# Side chains at the interface of a minibinder and a fungal hemerythrin-like protein

The target is a hemerythrin-like domain-containing protein from the Hypocreomycetidae, and the sequence used may represent one domain of it. The site is a largely helical surface, bordered by loops, that mixes aromatic and methionine side chains with polar and charged ones. The binder has 77 residues arranged in three helices. Nothing here is measured: every structure and every outcome is a computed prediction.

Target sequence: MAPLTDAEFKAYNRLAEKMENFHGHFKRTWRFLEKVCEAEDLPDGIRLVDLINEGLSFCMSLEMHHNIEETYFFPLLARRMREFQVGNESPLLEQHRVIHKGLQELNNYLSVCRTSQSHFNCKSMKSKMSSWSDVLWEHLDDEVQSLGAENMRRYWTVDEMNHIYM

Starting binder sequence: SKSALEFLAKDRKEFLKMEMGFARNAAKHIKSEKALKLVEKILSIIEKGDLENFKEAKKFFKELRKEIKKKLKKEKQ

Predicted complex (target, then binder):
Amino acid sequence: MAPLTDAEFKAYNRLAEKMENFHGHFKRTWRFLEKVCEAEDLPDGIRLVDLINEGLSFCMSLEMHHNIEETYFFPLLARRMREFQVGNESPLLEQHRVIHKGLQELNNYLSVCRTSQSHFNCKSMKSKMSSWSDVLWEHLDDEVQSLGAENMRRYWTVDEMNHIYM
Amino acid sequence: SKSALEFLAKDRKEFLKMEMGFARNAAKHIKSEKALKLVEKILSIIEKGDLENFKEAKKFFKELRKEIKKKLKKEKQ
Repeated sequence: MAPLTDAEFKAYNRLAEKMENFHGHFKRTWRFLEKVCEAEDLPDGIRLVDLINEGLSFCMSLEMHHNIEETYFFPLLARRMREFQVGNESPLLEQHRVIHKGLQELNNYLSVCRTSQSHFNCKSMKSKMSSWSDVLWEHLDDEVQSLGAENMRRYWTVDEMNHIYM
Repeated sequence: SKSALEFLAKDRKEFLKMEMGFARNAAKHIKSEKALKLVEKILSIIEKGDLENFKEAKKFFKELRKEIKKKLKKEKQ
């Protein structure tokens, strides 16, 4: 295929770049939560309730993001793109299913800890994160890759790209 | 550290602006004022971090999913 011009590349790569910005937030928050749990002591100036609230905010934010993707964004892409269609051959949707389960478990644990902080311990939180961490990180990269310019140009024109809303 | 929490709070605000834009674009595309109002309720809950409203946010997520699916089916027709 012919090389993309700079203007064509910007149009075809637009969704991947925007998605990467969303994913940056999730990656930075995850690393913070993971680091605090691995240290097994709260850093100076961080209360336990602050950590719990940060984890709950993470769960709600990722849940909302994935809900919009599954109900709006992915169905539009799935009109042409196999990568976003329901089925065992769509690793993105299978990854979402695993992530939803992980989010439910982490959220339920932290919700109990929010009402009774004596239930919190770093080993439990690490367990609630580590069981799906590899799938999350793989998914955050795989989704961006699927939205990359060279893949999108296979399915859409530049004009059509301008009418895919994110 | 305290500065890490301050960084993450600022980072979350920027994320929520992007997510609000994503959801508003979806609501505008499907021409649904109901969807836009649901998005704003959910984002307000996330921004405030109010644990007591988490179950309510899940109800709003379910309503939003139904509204988007309904409108997208009509758009395809």

Each mutant is compared with its parent, the best design up to that point. Substitutions always refer to the binder, and residues of the target are identified as such.

## Binder helix 1 and the margins of the site

The first mutant combines p.Asp11His and p.His29Met, both in helix 1, and ranks worse than the starting design. Asp11 forms a hydrogen bond with target His25 and a salt bridge with target Arg28, whereas histidine makes only glancing contacts. Met29 lies against target Tyr72 and Tyr165 but lacks the hydrogen bond from His29 to that tyrosine at position 72. The start of helix 1 also loses contact with target Phe32. Neither substitution can be blamed individually.

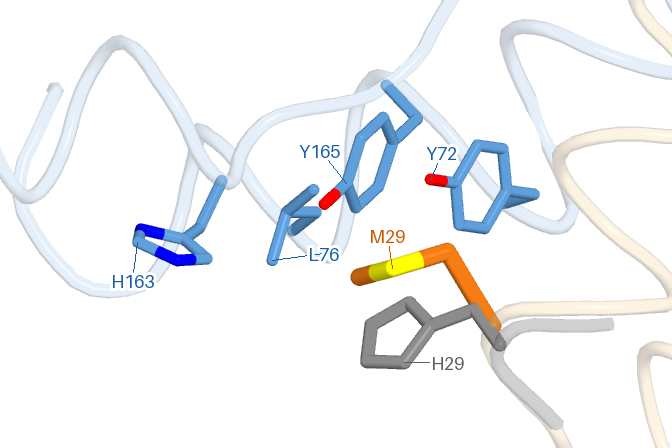
The p.His29Met substitution, with the old side chain in gray, the new one in orange, and target Tyr72, Leu76, His163 and Tyr165 in blue. Throughout, dashed lines are the polar contacts of just the one model drawn; the text follows the consensus of the predictions, so the two can differ.

With p.Lys76Arg, at the end of helix 3, the ranking is essentially unchanged. The lysine only grazes target Arg79 and the arginine finds no lasting partner, which suggests that this position lies outside the working interface.

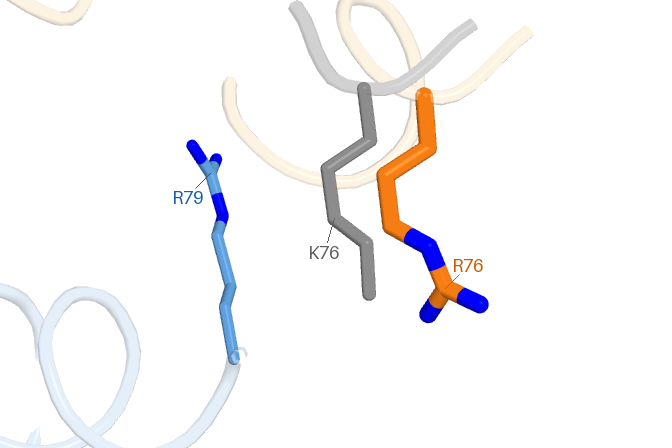
The p.Lys76Arg substitution beside target Arg79.

The pair p.Lys2Leu and p.Leu51Phe ranks level with the parent. Position 2 goes from a faint contact with a target loop to nothing steady. In the loop before binder helix 3, Leu51 rests on target Ser111 and Arg114, while phenylalanine meets target Asn53, Leu56 and Arg114. The larger hydrophobic side chain appears to be accommodated without benefit.

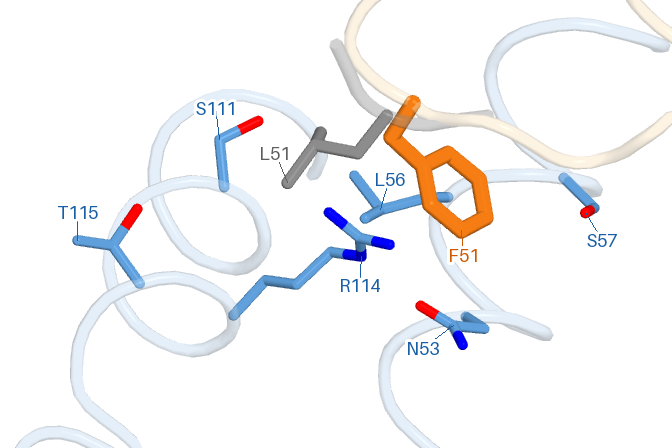
The p.Leu51Phe substitution among target Asn53, Leu56, Ser57, Ser111 and Arg114.

The single substitution p.Ala23Gln, in helix 1, ranks better and gives a new parent. Alanine scarcely reaches target Ile68, but glutamine settles against it, and binder Leu51 gains contact with target Asn53. The methylene groups of glutamine can cover a hydrophobic neighbour while its amide stays hydrated, so the gain plausibly comes from filling a gap.

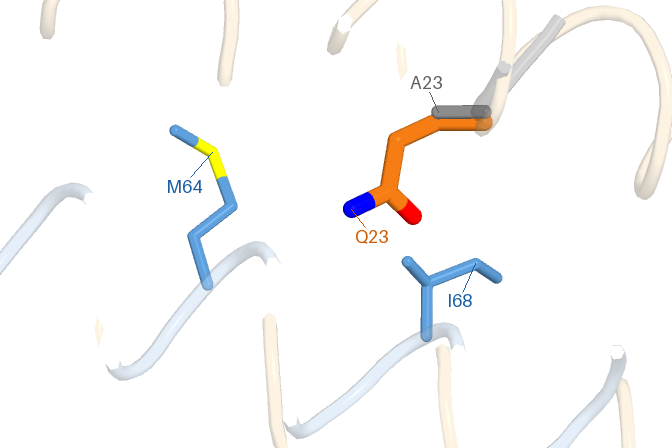
The p.Ala23Gln substitution near target Met64 and Ile68.

## Charged positions and the surface around target Tyr72

Reversing a charge in helix 3 with p.Glu63Lys makes no appreciable difference to the ranking. Neither side chain holds a steady contact with the target. Some contacts shift elsewhere, with gains at target Met64 and losses near the start of binder helix 1, to no net effect.

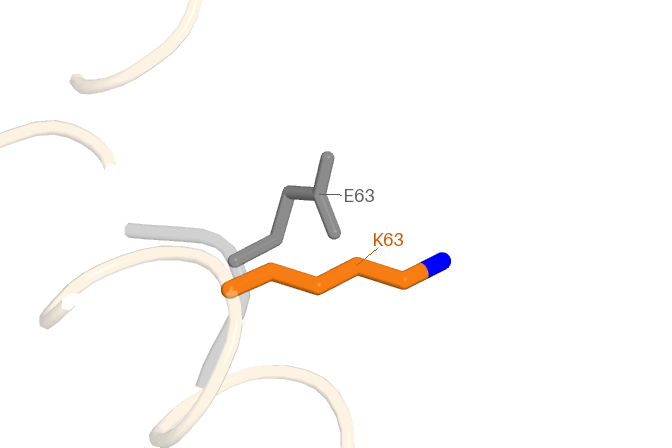
The p.Glu63Lys substitution, with no target residue close enough to be drawn.

A mutant carrying p.Asp11Ala and p.Lys69Glu also ranks about the same as the parent. Alanine gives up both the hydrogen bond to target His25 and the salt bridge to target Arg28, while position 69 in helix 3 remains marginal to target Thr71. Those polar bonds may be worth little, perhaps because water solvates the charges nearly as well.

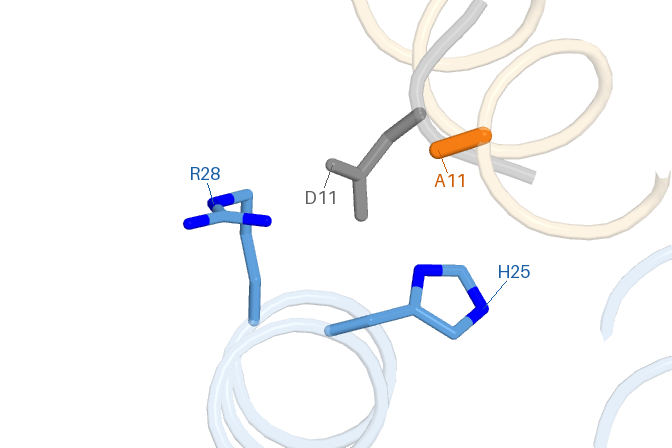
The p.Asp11Ala substitution opposite target His25 and Arg28.

On its own, p.His29Leu ranks worse. In this parent, His29 is hydrogen-bonded to target Tyr72 and also touches target Leu76 and Tyr165, whereas leucine keeps only a nonpolar contact with the first of these. Nearby, binder Ile68 loses target Thr71 and Tyr72, and binder Glu75 loses its salt bridge to target Arg79. One reading is that this edge of the site suits a polar side chain better than a hydrophobic one.

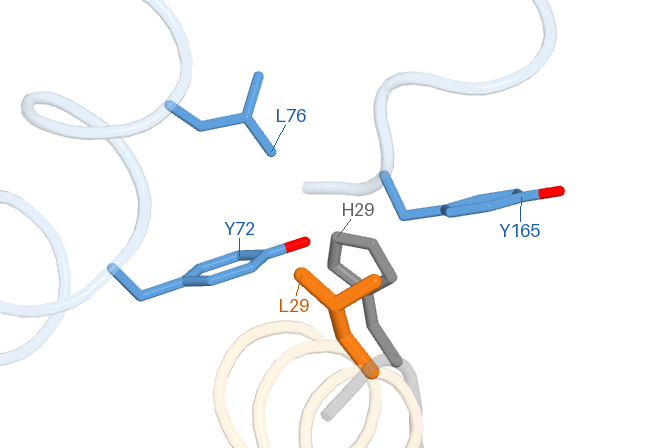
The p.His29Leu substitution with target Tyr72, Leu76 and Tyr165.

Together, p.Leu8Lys, p.Ile30Val, p.Ile68Thr and p.Leu72Phe leave the ranking where it was. Lys8 in helix 1 preserves the leucine's contacts with target Thr29, Phe32 and Glu54, and adds a hydrogen bond to the threonine. Loop position 30 stays peripheral. In helix 3, Thr68 loses target Tyr72, while Phe72 extends beyond that tyrosine to target Pro75, Leu76 and Arg79. Gains and losses may cancel, and the parent is retained.

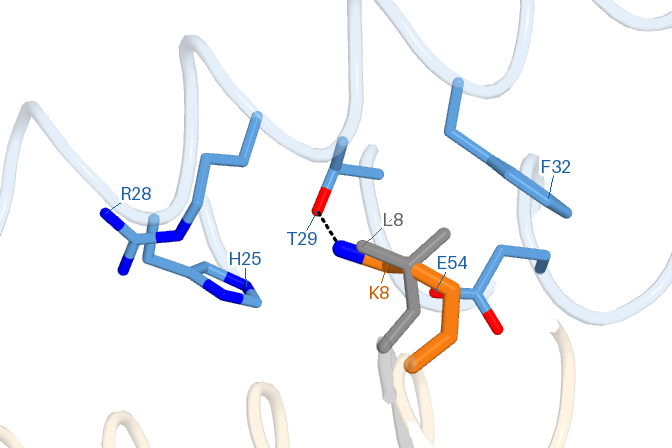
The p.Leu8Lys substitution among target His25, Arg28, Thr29, Phe32 and Glu54.

The combination of p.Asp11Glu, p.Glu19Leu, p.Glu52Arg and p.Leu72Arg ranks worse. Glu11 retains the polar bonds of the aspartate. Leu19, midway along helix 1, keeps the contacts with target Phe22, Met64 and His65 but cannot hydrogen-bond to the histidine as glutamate does. Arg52 in helix 3 replaces a salt bridge to target Arg114 with a like charge. Arg72 leaves target Tyr72 for the backbone of target Thr71 and the ring of target Pro75. The changes at 19 and 52 are plausible costs, although neither is isolated.

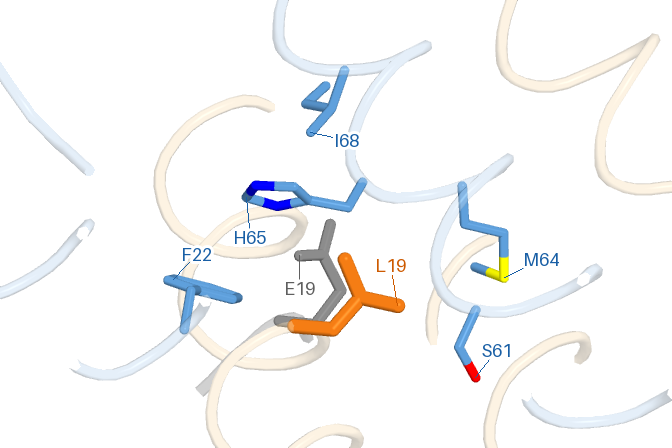
The p.Glu19Leu substitution surrounded by target Phe22, Ser61, Met64, His65 and Ile68.

A mutant with p.His29Asn, p.Asn53Gln, p.Phe54Met and p.Ile68Val ranks better, and all four substitutions are carried forward. Asn29 touches target Tyr72 without the histidine's hydrogen bond. In helix 3, position 53 has no steady partner before or after, Met54 takes over the phenylalanine's contact with target Met60, and Val68 keeps target Thr71 but loses Tyr72. The contacts do not explain the improvement, and no substitution can take sole credit. The result does show that the hydrogen bond at position 29 is dispensable in this setting.

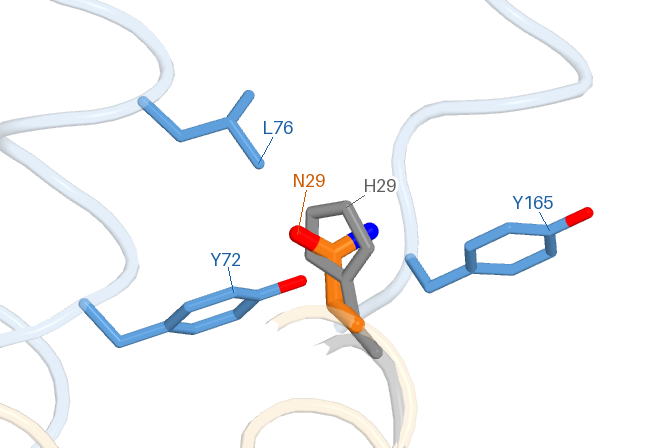
The p.His29Asn substitution with target Tyr72, Leu76 and Tyr165.

## The two ends of binder helix 1 and the surface around target Met60

Against this new parent, p.Leu5Phe with p.Met54Val ranks worse. Near the start of helix 1, phenylalanine adds target Phe32 to the leucine's contacts with target Ile46 and Asp50. The short, branched valine, however, hardly reaches target Met60, and binder Leu51 loses target Asn53. Poorer coverage of the methionine is a possible cause, but an effect of the bulkier residue at position 5 cannot be excluded.

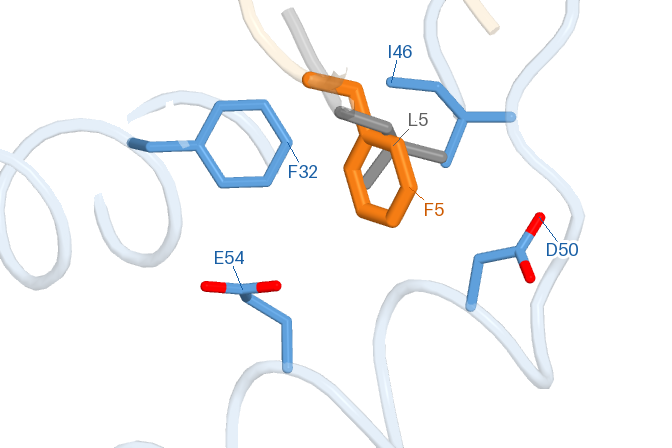
The p.Leu5Phe substitution near target Phe32, Ile46, Asp50 and Glu54.

Two serine substitutions, p.Gly21Ser and p.Lys31Ser, rank better and define the next parent. Ser21 in helix 1 brushes target Met166, where glycine has no steady contact, and loop position 31 remains unengaged. Elsewhere, binder Asn25, Ile30 and Leu38 gain contacts with target Met166, Tyr72 and Asn67, respectively, while binder Val68 loses target Thr71. The effect may be indirect: replacing a flexible glycine could steady the helix. The two contributions cannot be separated.

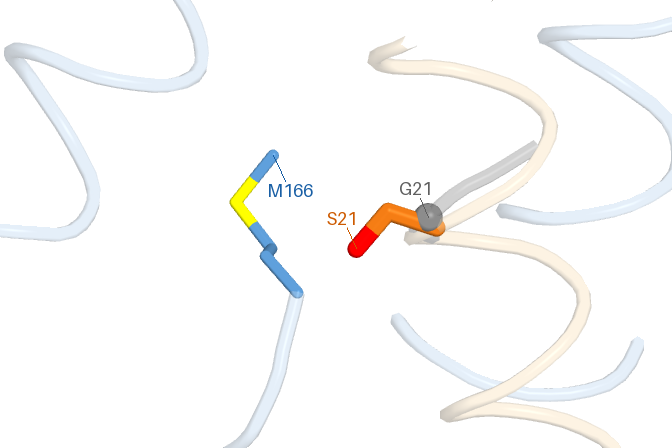
The p.Gly21Ser substitution beside target Met166.

There is little to choose between the parent and a mutant with p.Arg12Gln and p.Leu51Met. In helix 1, glutamine trades the arginine's salt bridge with target Glu54 for hydrogen bonds to target His25, Ser57 and Ser61. Met51 covers the same target residues as the leucine now does, namely Asn53, Leu56, Ser57 and Met60. Both exchanges appear to be roughly equivalent, and neither is kept.

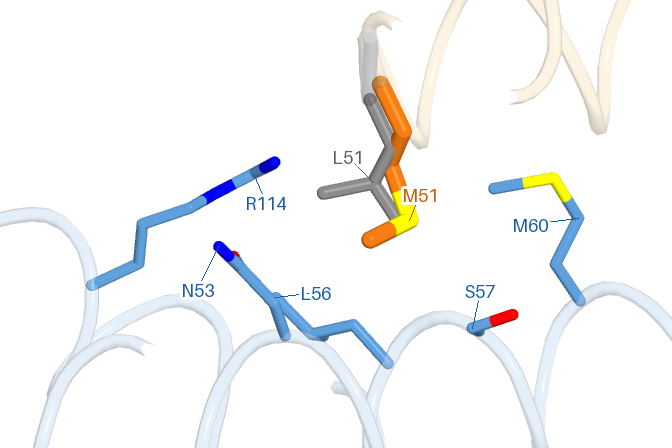
The p.Leu51Met substitution against target Asn53, Leu56, Ser57, Met60 and Arg114.

Introducing p.Ser1Asn, p.Asp11Glu, p.Leu51Lys and p.Met54Leu yields a design that ranks worse. The binder's first residue loses what little contact it has, and Glu11 again preserves the bonds to target His25 and Arg28. Leu54 keeps target Met60 but not Ser57. The most conspicuous change is that Lys51 holds none of the leucine's contacts. A charge probably fits poorly over target Leu56 and Met60, though the other substitutions may contribute.

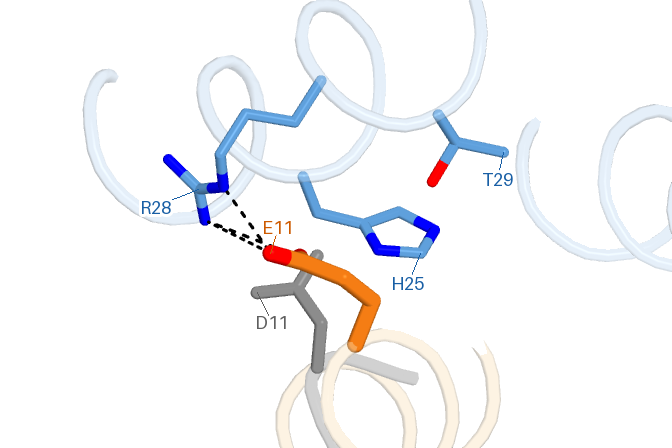
The p.Asp11Glu substitution opposite target His25, Arg28 and Thr29.

## Binder helices 2 and 3, and the contact with target His25

The mutant bearing p.Leu38Lys, p.Lys41Leu, p.Leu51Lys and p.Phe61Arg ranks far worse. In helix 2, Lys38 keeps target Thr71 but loses Asn67 and Ile68, and Leu41 loses the lysine's contact with target Asn67. Lys51 again has no steady partner, and Arg61 in helix 3 abandons target Met64, as does binder Ile42. Replacing several hydrophobic residues with positive charges probably dismantles this side of the interface, although the damage cannot be apportioned.

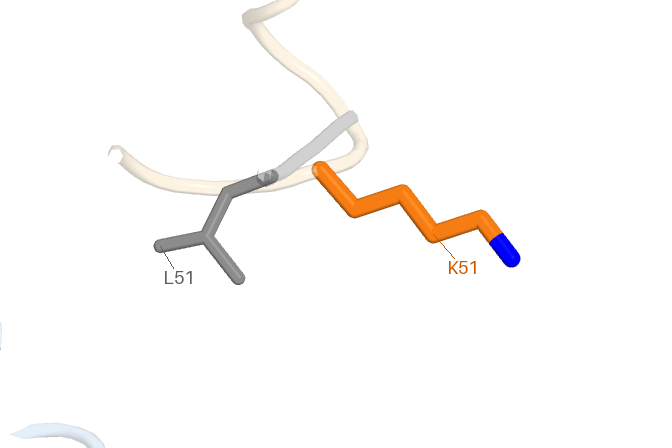
The p.Leu51Lys substitution, with the old binder laid onto the new pose and no target residue close enough to be drawn.

Shortening a side chain in helix 2 with p.Ile46Val leaves the ranking much as before. Isoleucine spans target Met60 and Met64, whereas valine reaches only the former. The lost methyl group seems dispensable, perhaps because other binder residues still cover target Met64.

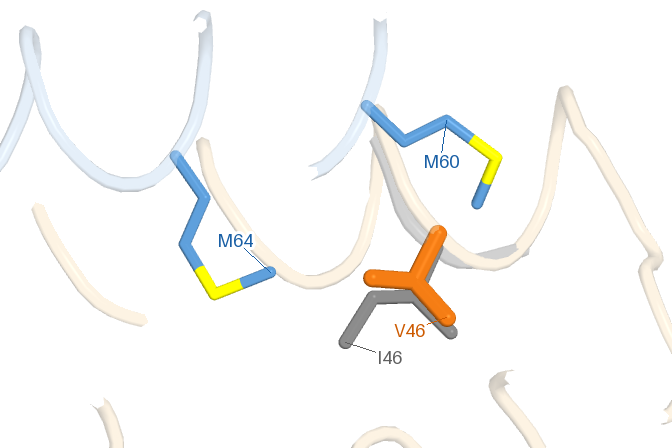
The p.Ile46Val substitution next to target Met60 and Met64.

The lone substitution p.Phe61Asn ranks far worse than the parent. The aromatic ring lies against target Met64, while asparagine only skims target Glu63, Met64 and Asn67. Binder Leu38 also loses target Asn67 and Ile68. Aromatic rings pair well with methionine, and this one may also brace the binder's own helices. Either role would be consistent with the poor ranking of both the asparagine and the arginine mutants.

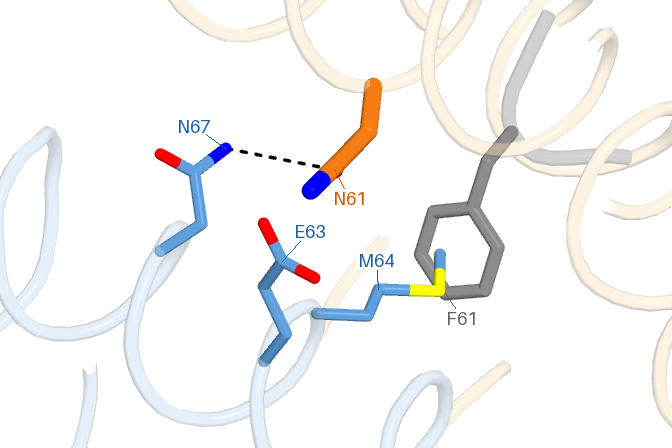
The p.Phe61Asn substitution near target Glu63, Met64 and Asn67, with the old binder laid onto the new pose.

Removing a helix 1 side chain with p.Asp11Gly has no clear effect on the ranking. The bonds to target His25 and Arg28 disappear, while binder Leu8 gains contact with target Arg28 and Thr29. Together with the alanine mutant, this suggests that the aspartate's bonds contribute little to predicted binding.

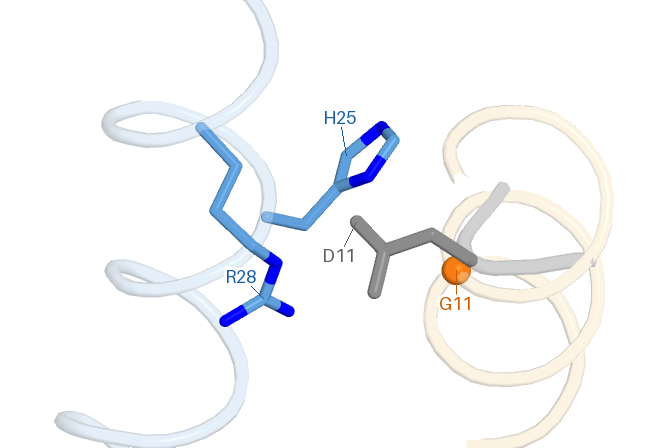
The p.Asp11Gly substitution opposite target His25 and Arg28.

## The interface as a whole

The best design overall is the parent established by the two serine substitutions. It carries p.Gly21Ser, p.Ala23Gln, p.His29Asn, p.Lys31Ser, p.Asn53Gln, p.Phe54Met and p.Ile68Val. It ranks far better than the starting design, and its interface is predicted with confidence.

Final binder sequence: SKSALEFLAKDRKEFLKMEMSFQRNAAKNISSEKALKLVEKILSIIEKGDLEQMKEAKKFFKELRKEVKKKLKKEKQ

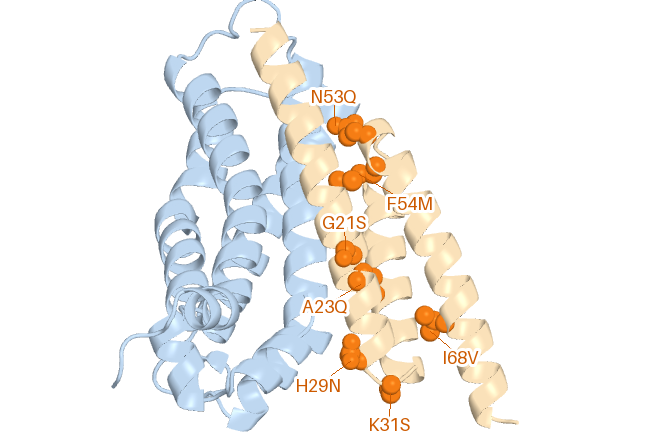
The final complex, with the target in pale blue, the binder in pale orange, and side chains that differ from the start as orange spheres.

The predictions favor a binder that lays helix 1 along the target's aromatic surface. Binder Leu5 and Leu8 meet target Phe32, binder Phe15 meets target Phe22, His25 and Phe26, and binder Phe22 sits among target Phe22, His65, Ile68, Tyr72 and Phe73. Neither of these binder phenylalanines is varied, so their importance is inferred from contacts alone. Binder Glu19 adds hydrogen bonding to target His65. Glutamine is favored over alanine at position 23, where it reaches target Ile68, and position 29 appears to prefer a polar residue to leucine beside target Tyr72.

The predictions also favor hydrophobic cover for target Leu56, Met60, Met64 and Ile68, supplied by binder positions 38, 42, 45, 46, 51, 54 and 61. The evidence is strongest for Phe61. Position 51 tolerates leucine, methionine or phenylalanine, and position 46 isoleucine or valine, while methionine at 54 belongs to an improved combination. Binder positions 11, 63 and 76 offer latitude, and added hydrogen bonds do not by themselves ensure a better ranking. What the predictions most clearly disfavor is a polar or charged residue in place of Phe61 and, less certainly, lysine at binder positions 38 and 51.